Researcher: A leucine on a strand, with a glutamate and a glutamine following it, marks this site on a STAS domain-containing protein from Desulfovibrionaceae.

The target sequence is: MELTRLEQGGKPIYAVAGKCTVEHAATLRQSLLKAVSEQNVLTLDVSGVEEADITFLQLLLATALTLEQNGGSLRRHGTISPAALAAARVSGFARTPKLANFFSDED

The starting binder is a nanobody: EVQLVESGGGVVQPGGSLRLSCAASGFTLSDHTSYWYRQAAGIERELIASISPKADPLYVKSVKGRFTISRDNSENTMYLQMNSLRAEDTGLYYCATLIREGYSPDGRKHWGQGTLVTVSS

Modelled complex:
């Protein structure tokens, strides 16, 4: 599991990659907290998520809530990997108000 | 049968240019998110650039403006044009593509074997 700060035209985009499961939750949580400290509007690219479980969705929700408490928001760049989408659907978290837009199909 | 083969590495002076190639077989490259990584001696591989089917390429800050990803779909090949090369760019360069495993939603990156870039005066 890795989280990398990338750029598109000078705009920061944080790419999440690898196994976003309970075994890696502490590392992912720490990386997300650092990203939130750097950005009020945090944009994540989740196209590189190889595996995911409910822990990934719990961390996304916590991140979204933290950003909103500070007047910011969580956004998505690019497509959702099949693993991330499957975890979102199984958990039901994609339908929560805080994450519905993050997981919406915006082709 | 999935295979990625990098080429185009070599020795170049600072300020020079190289173009790396990543030839893919066993799948359609443009349907997947693909990556360039590099690995300096004694350091973990680092992501430096990515390209996905529906979005513009992304780059780490240290290579933005100097490196450009592109694809040639007729050749099923991805490229990395590297300009204004610096000593810090020395390392093994790998391409990788995220490919779904069978019918599972889970995926795995498939990696090439790497191509060496050496920037020295």

With each chain numbered sequentially, not by an antibody scheme, how do they meet?

Modeller: That leucine, target Leu6, lies against the binder's CDR2 and framework, while CDR3 reaches the target's loop around Glu50 and helix at Pro82. Every structure and outcome here is predicted, and none is measured.

Researcher: The starting binder is our template, the running best against which edits are compared. Its Ser50 grazes target Leu6, and its Leu98 rests on target Gly48. What do S50L and L98Y do together?

Modeller: The pair is predicted to be strongly deleterious. No reliable binding arrangement emerges. Either larger side chain might crowd the interface, but this trial cannot say which.

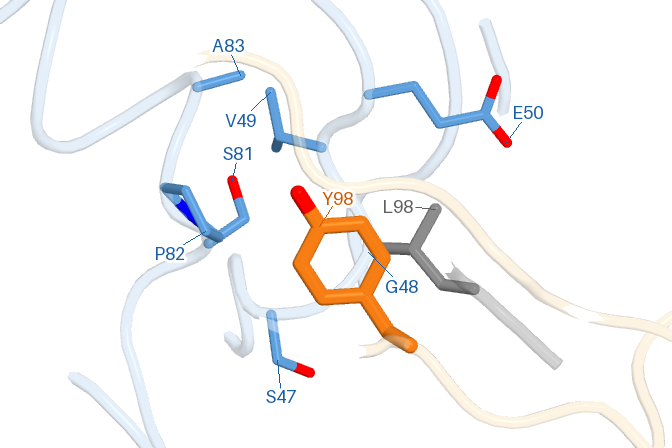
L98Y near target Gly48, Glu50 and Pro82, with the old side chain gray, the new one orange and target residues blue. In every panel, a dashed line is a polar contact in that particular model; the text goes by what most predictions agree on, which may be fewer bonds.

Researcher: Binder Leu58, in CDR2, nestles among target Leu6, Gln8, Ile13 and His77, and Arg100, in CDR3, lies against target Pro82. How about L58I with R100L?

Modeller: A strongly deleterious effect is predicted, with no dependable pose. Isoleucine branches nearer the backbone, and leucine lacks arginine's reach and charge, so either contact could suffer.

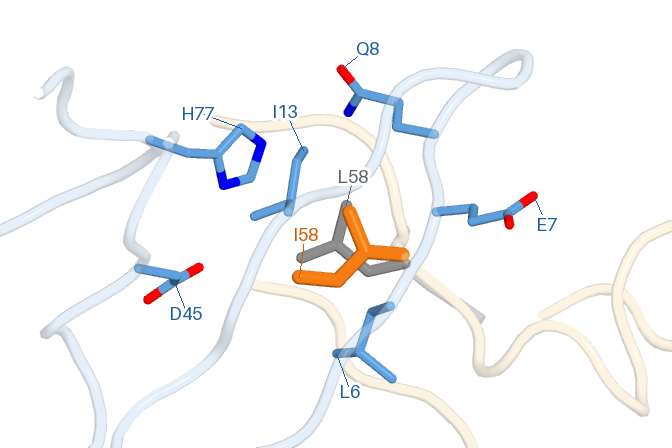
L58I among target Leu6, Gln8, Ile13 and His77.

Researcher: In CDR3, Pro105 touches target Pro82 and Ala86 and shares a backbone hydrogen bond with Ala83. Binder Asp106 sits against the similarly charged target Glu51. What of P105R with D106Y?

Modeller: They are predicted to be highly deleterious, leaving the complex uncertain. Removing a like charge seems attractive, but any gain may be outweighed by losing proline's rigidity or adding bulk.

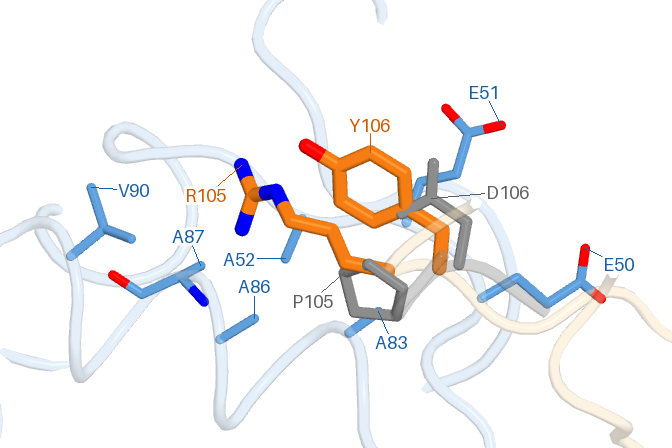
P105R and D106Y beside target Glu51, Ala83 and Ala86.

Researcher: Tyr59 in CDR2 pairs its backbone with that of target Glu7. What follows from Y59W?

Modeller: This edit is predicted to be strongly deleterious, and the binder finds no clear placement. Tryptophan could make the same backbone bond, so the contacts do not explain the loss.

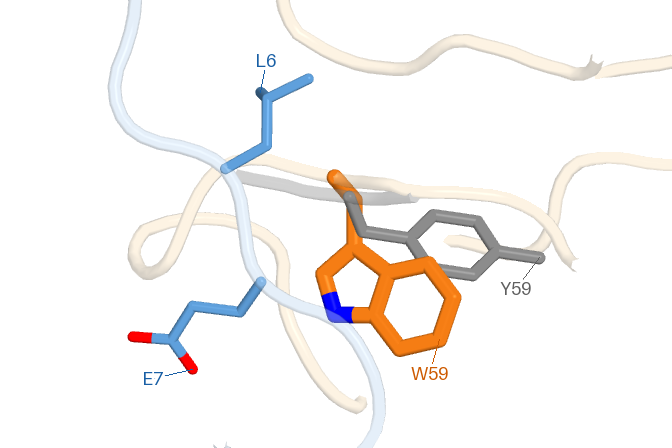
Y59W next to target Leu6 and Glu7.

Researcher: P105V changes the binder proline on the target helix, and R108P changes a CDR3 arginine that brushes target Glu50. How does that trial fare?

Modeller: The prediction is severely deleterious, without a trustworthy pose. Removing one proline and adding another may reshape CDR3, though their effects cannot be separated.

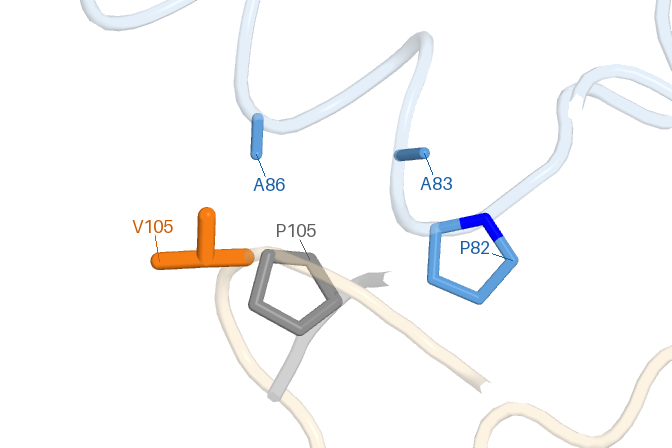
P105V by target Pro82, Ala83 and Ala86.

Researcher: And L58H alone, where the binder's leucine meets target Leu6, Gln8, Ile13 and His77?

Modeller: It is predicted to be strongly deleterious. No convincing complex forms, perhaps because a flat, polar ring is a poor partner for the target's leucine and isoleucine.

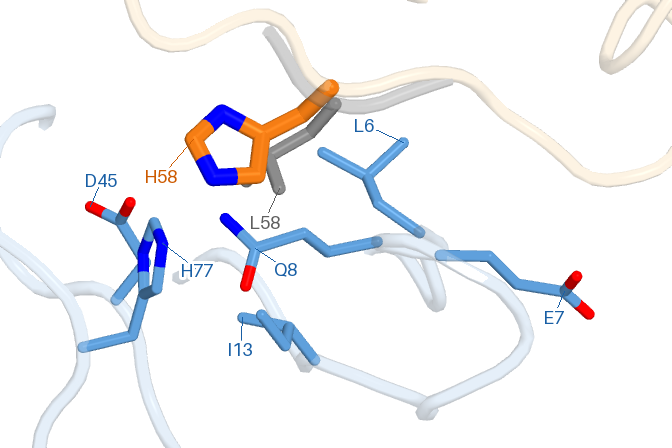
L58H laid onto the template's pose, with target Leu6, Gln8, Ile13 and His77.

Researcher: Consider Y59R, at the backbone link to target Glu7, with L98T, at the CDR3 contact with target Gly48.

Modeller: Together they are predicted to be highly deleterious, and the pose is unresolved. A positive charge near a glutamate is no guarantee of a salt bridge. Losing the aromatic ring or making binder position 98 polar could be responsible.

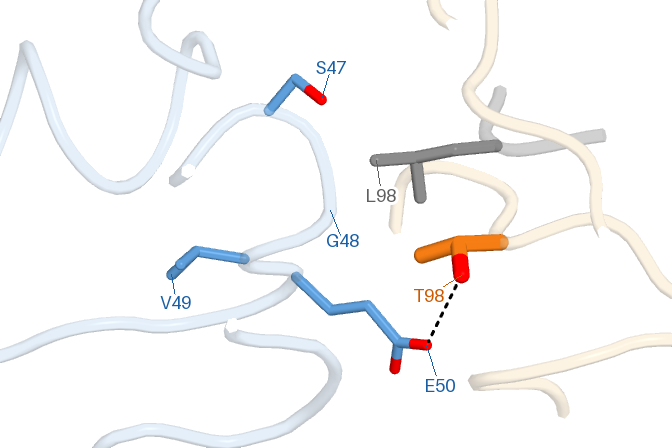
L98T beside target Ser47, Gly48, Val49 and Glu50.

Researcher: Tyr35 in CDR1 only skims target Ser47 and Gly48. What does Y35L do?

Modeller: Its predicted effect is strongly deleterious, with no reliable docking. So light a contact hardly explains that, although the ring may support the binder's own loops.

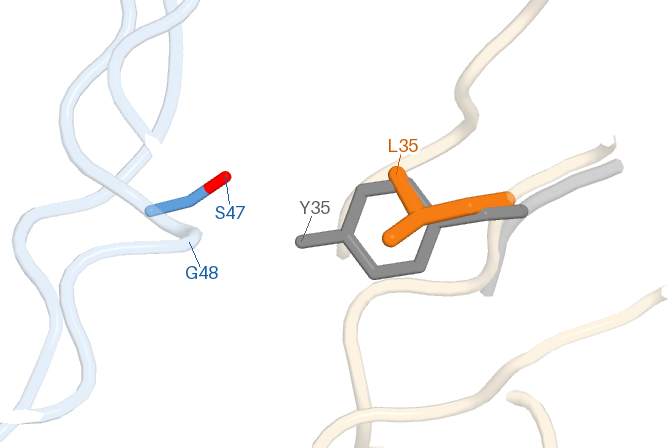
Y35L near target Ser47 and Gly48.

Researcher: What about L58R with Y59A, changing the binder residues that face the target's Leu6 patch and bond to its Glu7?

Modeller: That combination is predicted to be severely deleterious and yields no credible pose. It puts a charge at a partly hydrophobic patch and removes the neighbouring ring, and either could be costly.

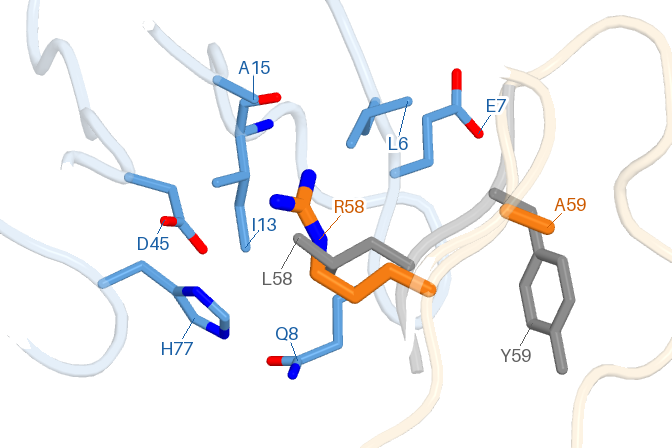
L58R and Y59A laid onto the template's pose, with target Leu6, Glu7, Ile13 and His77.

Researcher: Suppose the binder leucine against target Leu6 and Ile13 becomes tyrosine, L58Y.

Modeller: Tyrosine is predicted to be strongly deleterious there. The binder's placement becomes uncertain, plausibly because the long, rigid ring does not fit leucine's space.

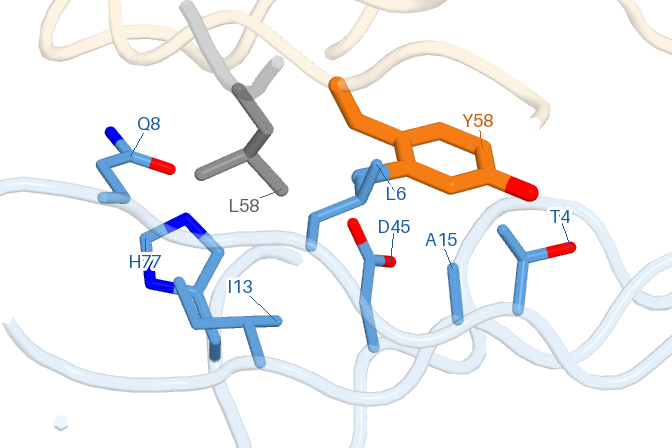
L58Y with target Thr4, Leu6, Ile13 and His77.

Researcher: And L58V, against that same patch?

Modeller: A highly deleterious result is predicted, again without a settled pose. Valine is hydrophobic but shorter, suggesting that reach and shape matter as well.

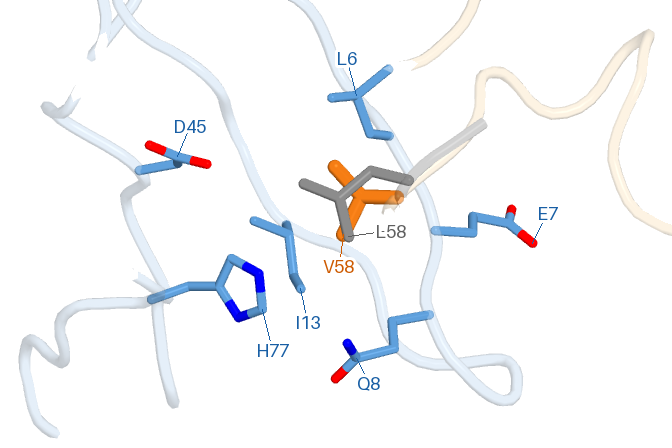
L58V among target Leu6, Gln8, Ile13 and His77.

Researcher: Binder Leu98 leans on target Gly48. What happens with L98F alone?

Modeller: It is predicted to be strongly deleterious, and no dependable complex results. Contact with glycine means lying close to the target's backbone, where there may be no room for a ring.

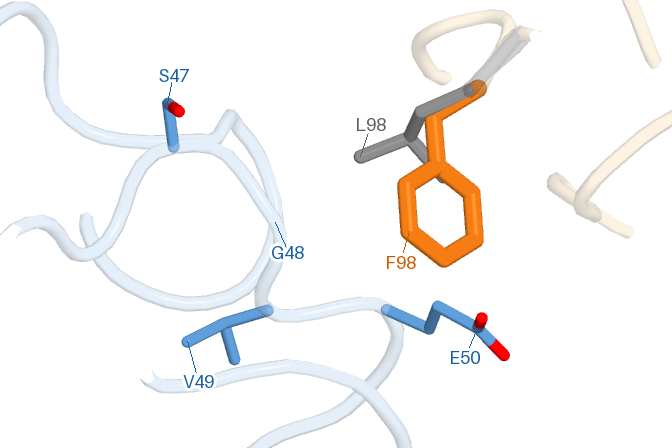
L98F laid onto the template's pose, beside target Ser47 to Glu50.

Researcher: Gly107 in CDR3 makes a backbone hydrogen bond with target Glu50. How does G107Y fare alongside R100V, at the contact with target Pro82?

Modeller: The two are predicted to be severely deleterious, with the pose left in doubt. Tyrosine may be too bulky, or valine too short to replace arginine. The template is still the starting design.

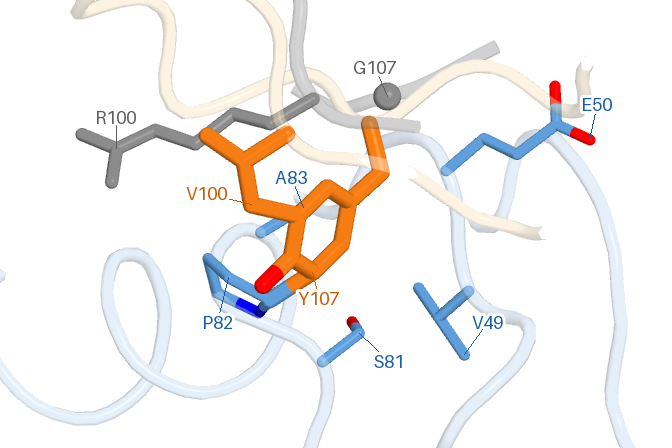
G107Y and R100V near target Glu50, Pro82 and Ala83.

Researcher: What about G107M alone, at that backbone link to target Glu50?

Modeller: This is predicted to be strongly beneficial, and it becomes the template. Binder Met107 keeps the hydrogen bond and adds contact with target Glu50 and Pro82. Its flexible, nonpolar chain probably fills space that glycine leaves empty.

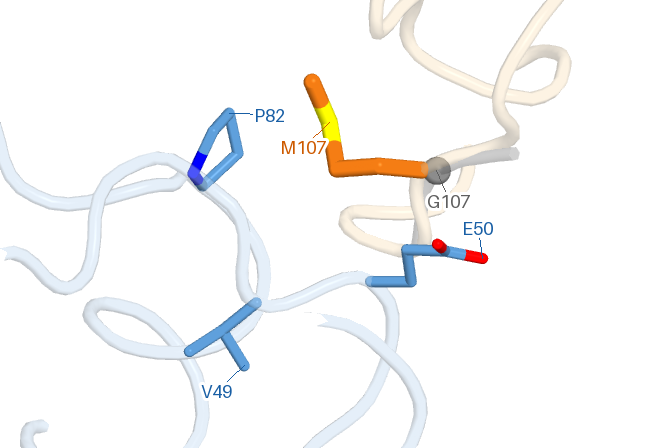
G107M with target Val49, Glu50 and Pro82.

Researcher: Binder Leu98 now touches target Gly48 and Glu50, and Lys109 in CDR3 forms a salt bridge with that glutamate. What do L98R and K109Y do?

Modeller: Their predicted effect is highly deleterious, with no clear binding mode. Tyrosine cannot keep the salt bridge, and arginine may crowd the target loop, but neither edit is isolated.

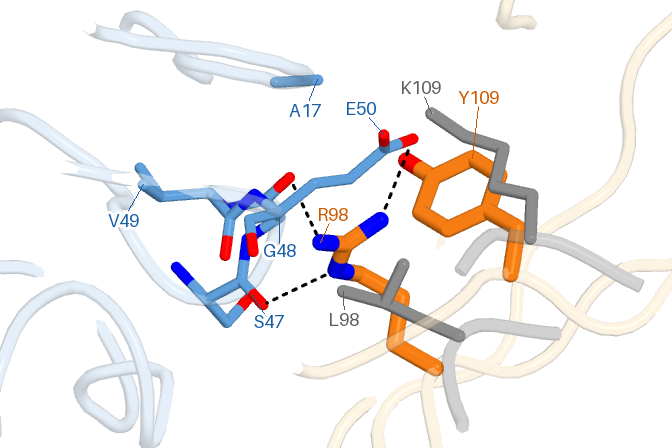
L98R and K109Y near target Gly48 and Glu50.

Researcher: How does L58V fare on the Met107 template, where the leucine still meets target Leu6, Gln8, Ile13 and His77?

Modeller: It is predicted to be deleterious, though less drastically than before. Valine keeps target Leu6, Ile13 and His77 and trades Gln8 for Glu7. Elsewhere, binder Thr33 gains contact with target Ser47, binder Ala55 with target His77, and binder Asp56 gains a backbone hydrogen bond to target Gln8. Met107 may hold the pose together, but leucine still seems the better fit and stays.

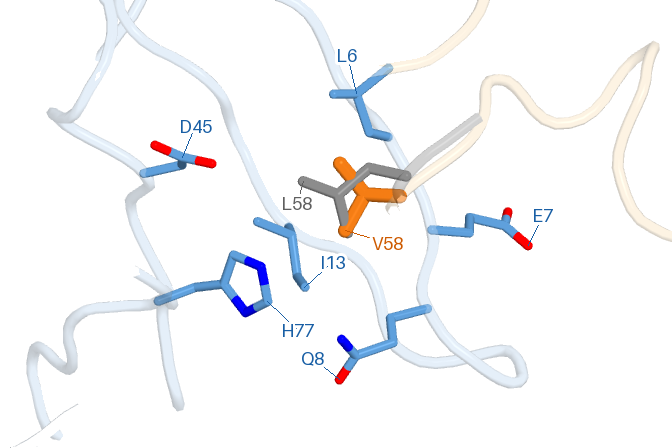
L58V with target Leu6, Glu7, Gln8, Ile13 and His77.

Researcher: And L98V, shortening the binder side chain against target Gly48 and Glu50?

Modeller: Valine is predicted to be beneficial here and joins the template. It only brushes those two residues, so added contact is not the explanation. A compact side chain may let the neighbouring loops settle, consistent with phenylalanine's poor showing.

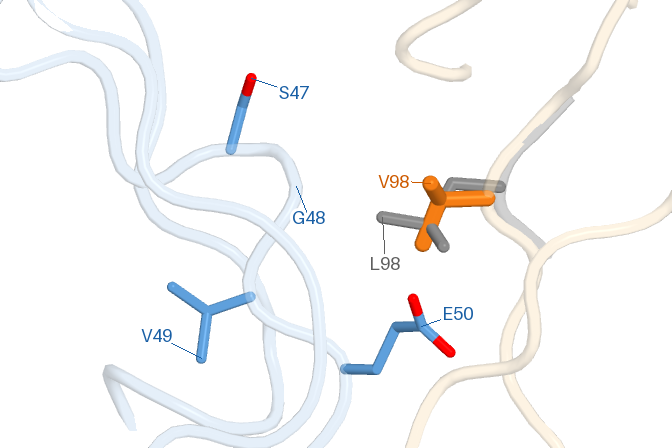
L98V beside target Ser47, Gly48, Val49 and Glu50.

Researcher: Thr33 in CDR1 now hydrogen bonds to target Ser47, while binder Met107 lies against target Glu50 and Pro82. What of T33H with M107K?

Modeller: A strongly deleterious outcome is predicted, and the pose is no longer reliable. Histidine may disrupt the hydrogen bond, or lysine's charge may suit the proline surface poorly despite the nearby glutamate.

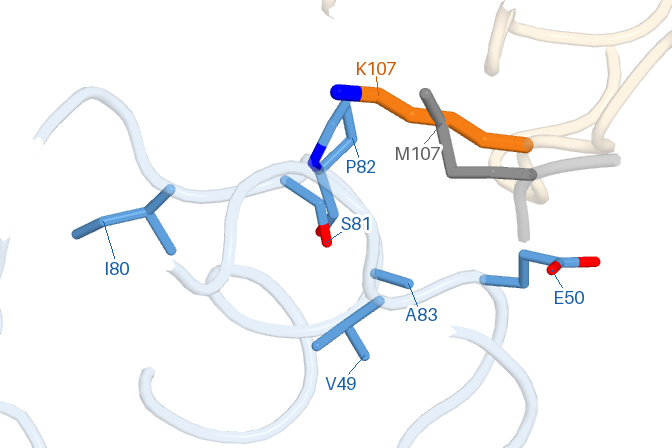
M107K laid onto the template's pose, with target Glu50 and Pro82.

Researcher: In CDR2, Ser50 just reaches target Leu6, and Pro57 grazes target Glu7 and Gln8. How about S50M with P57Q?

Modeller: The pair is predicted to be beneficial, and both are kept. Binder Met50 rests against target Leu6 and Asp45, while Gln57 keeps only the proline's light contacts. Binder Asp56 also gains packing and a hydrogen bond with target His77. Methionine may fill a gap, and removing proline may let the loop adjust, but neither edit can take sole credit.

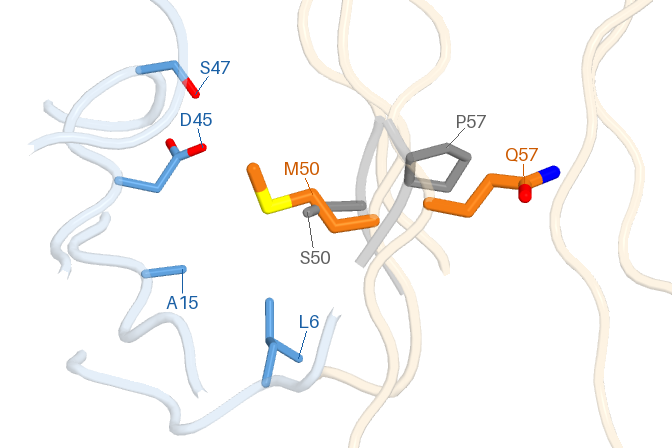
S50M and P57Q with target Leu6, Ala15, Asp45 and Ser47.

Researcher: Which design ranks best overall?

Modeller: The one carrying S50M, P57Q, L98V and G107M. It is predicted to be far better than the start, with a confidently modelled interface.

Its sequence is: EVQLVESGGGVVQPGGSLRLSCAASGFTLSDHTSYWYRQAAGIERELIAMISPKADQLYVKSVKGRFTISRDNSENTMYLQMNSLRAEDTGLYYCATVIREGYSPDMRKHWGQGTLVTVSS

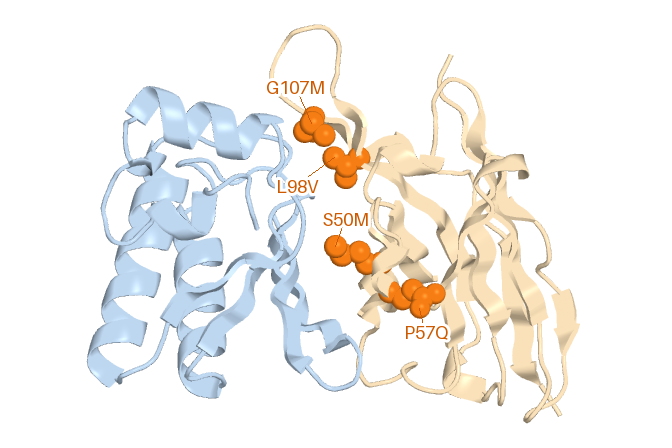
The whole final complex, with the target pale blue, the binder pale orange and side chains that differ from the start as orange spheres.

Researcher: What does this target want from a binder?

Modeller: The predictions favor hydrophobic cover for target Leu6, supplied by binder Leu47, Met50 and Leu58, with leucine preferred at 58 over histidine, tyrosine and valine. Polar links surround that patch: binder Tyr59 and Lys64 hold target Glu7, while binder Tyr37, Thr33 and Asp56 hydrogen bond to target Glu2, Ser47 and His77, respectively.

In CDR3, they favor flexible, nonpolar methionine at 107 against target Glu50 and Pro82, and compact valine at 98. Binder Arg100, Pro105 and Lys109 look worth keeping, though that evidence comes only from paired edits. They disfavor rings at binder positions 58 and 98, and caution against replacing Tyr35 or Tyr59, even though those side chains appear to contribute little direct contact.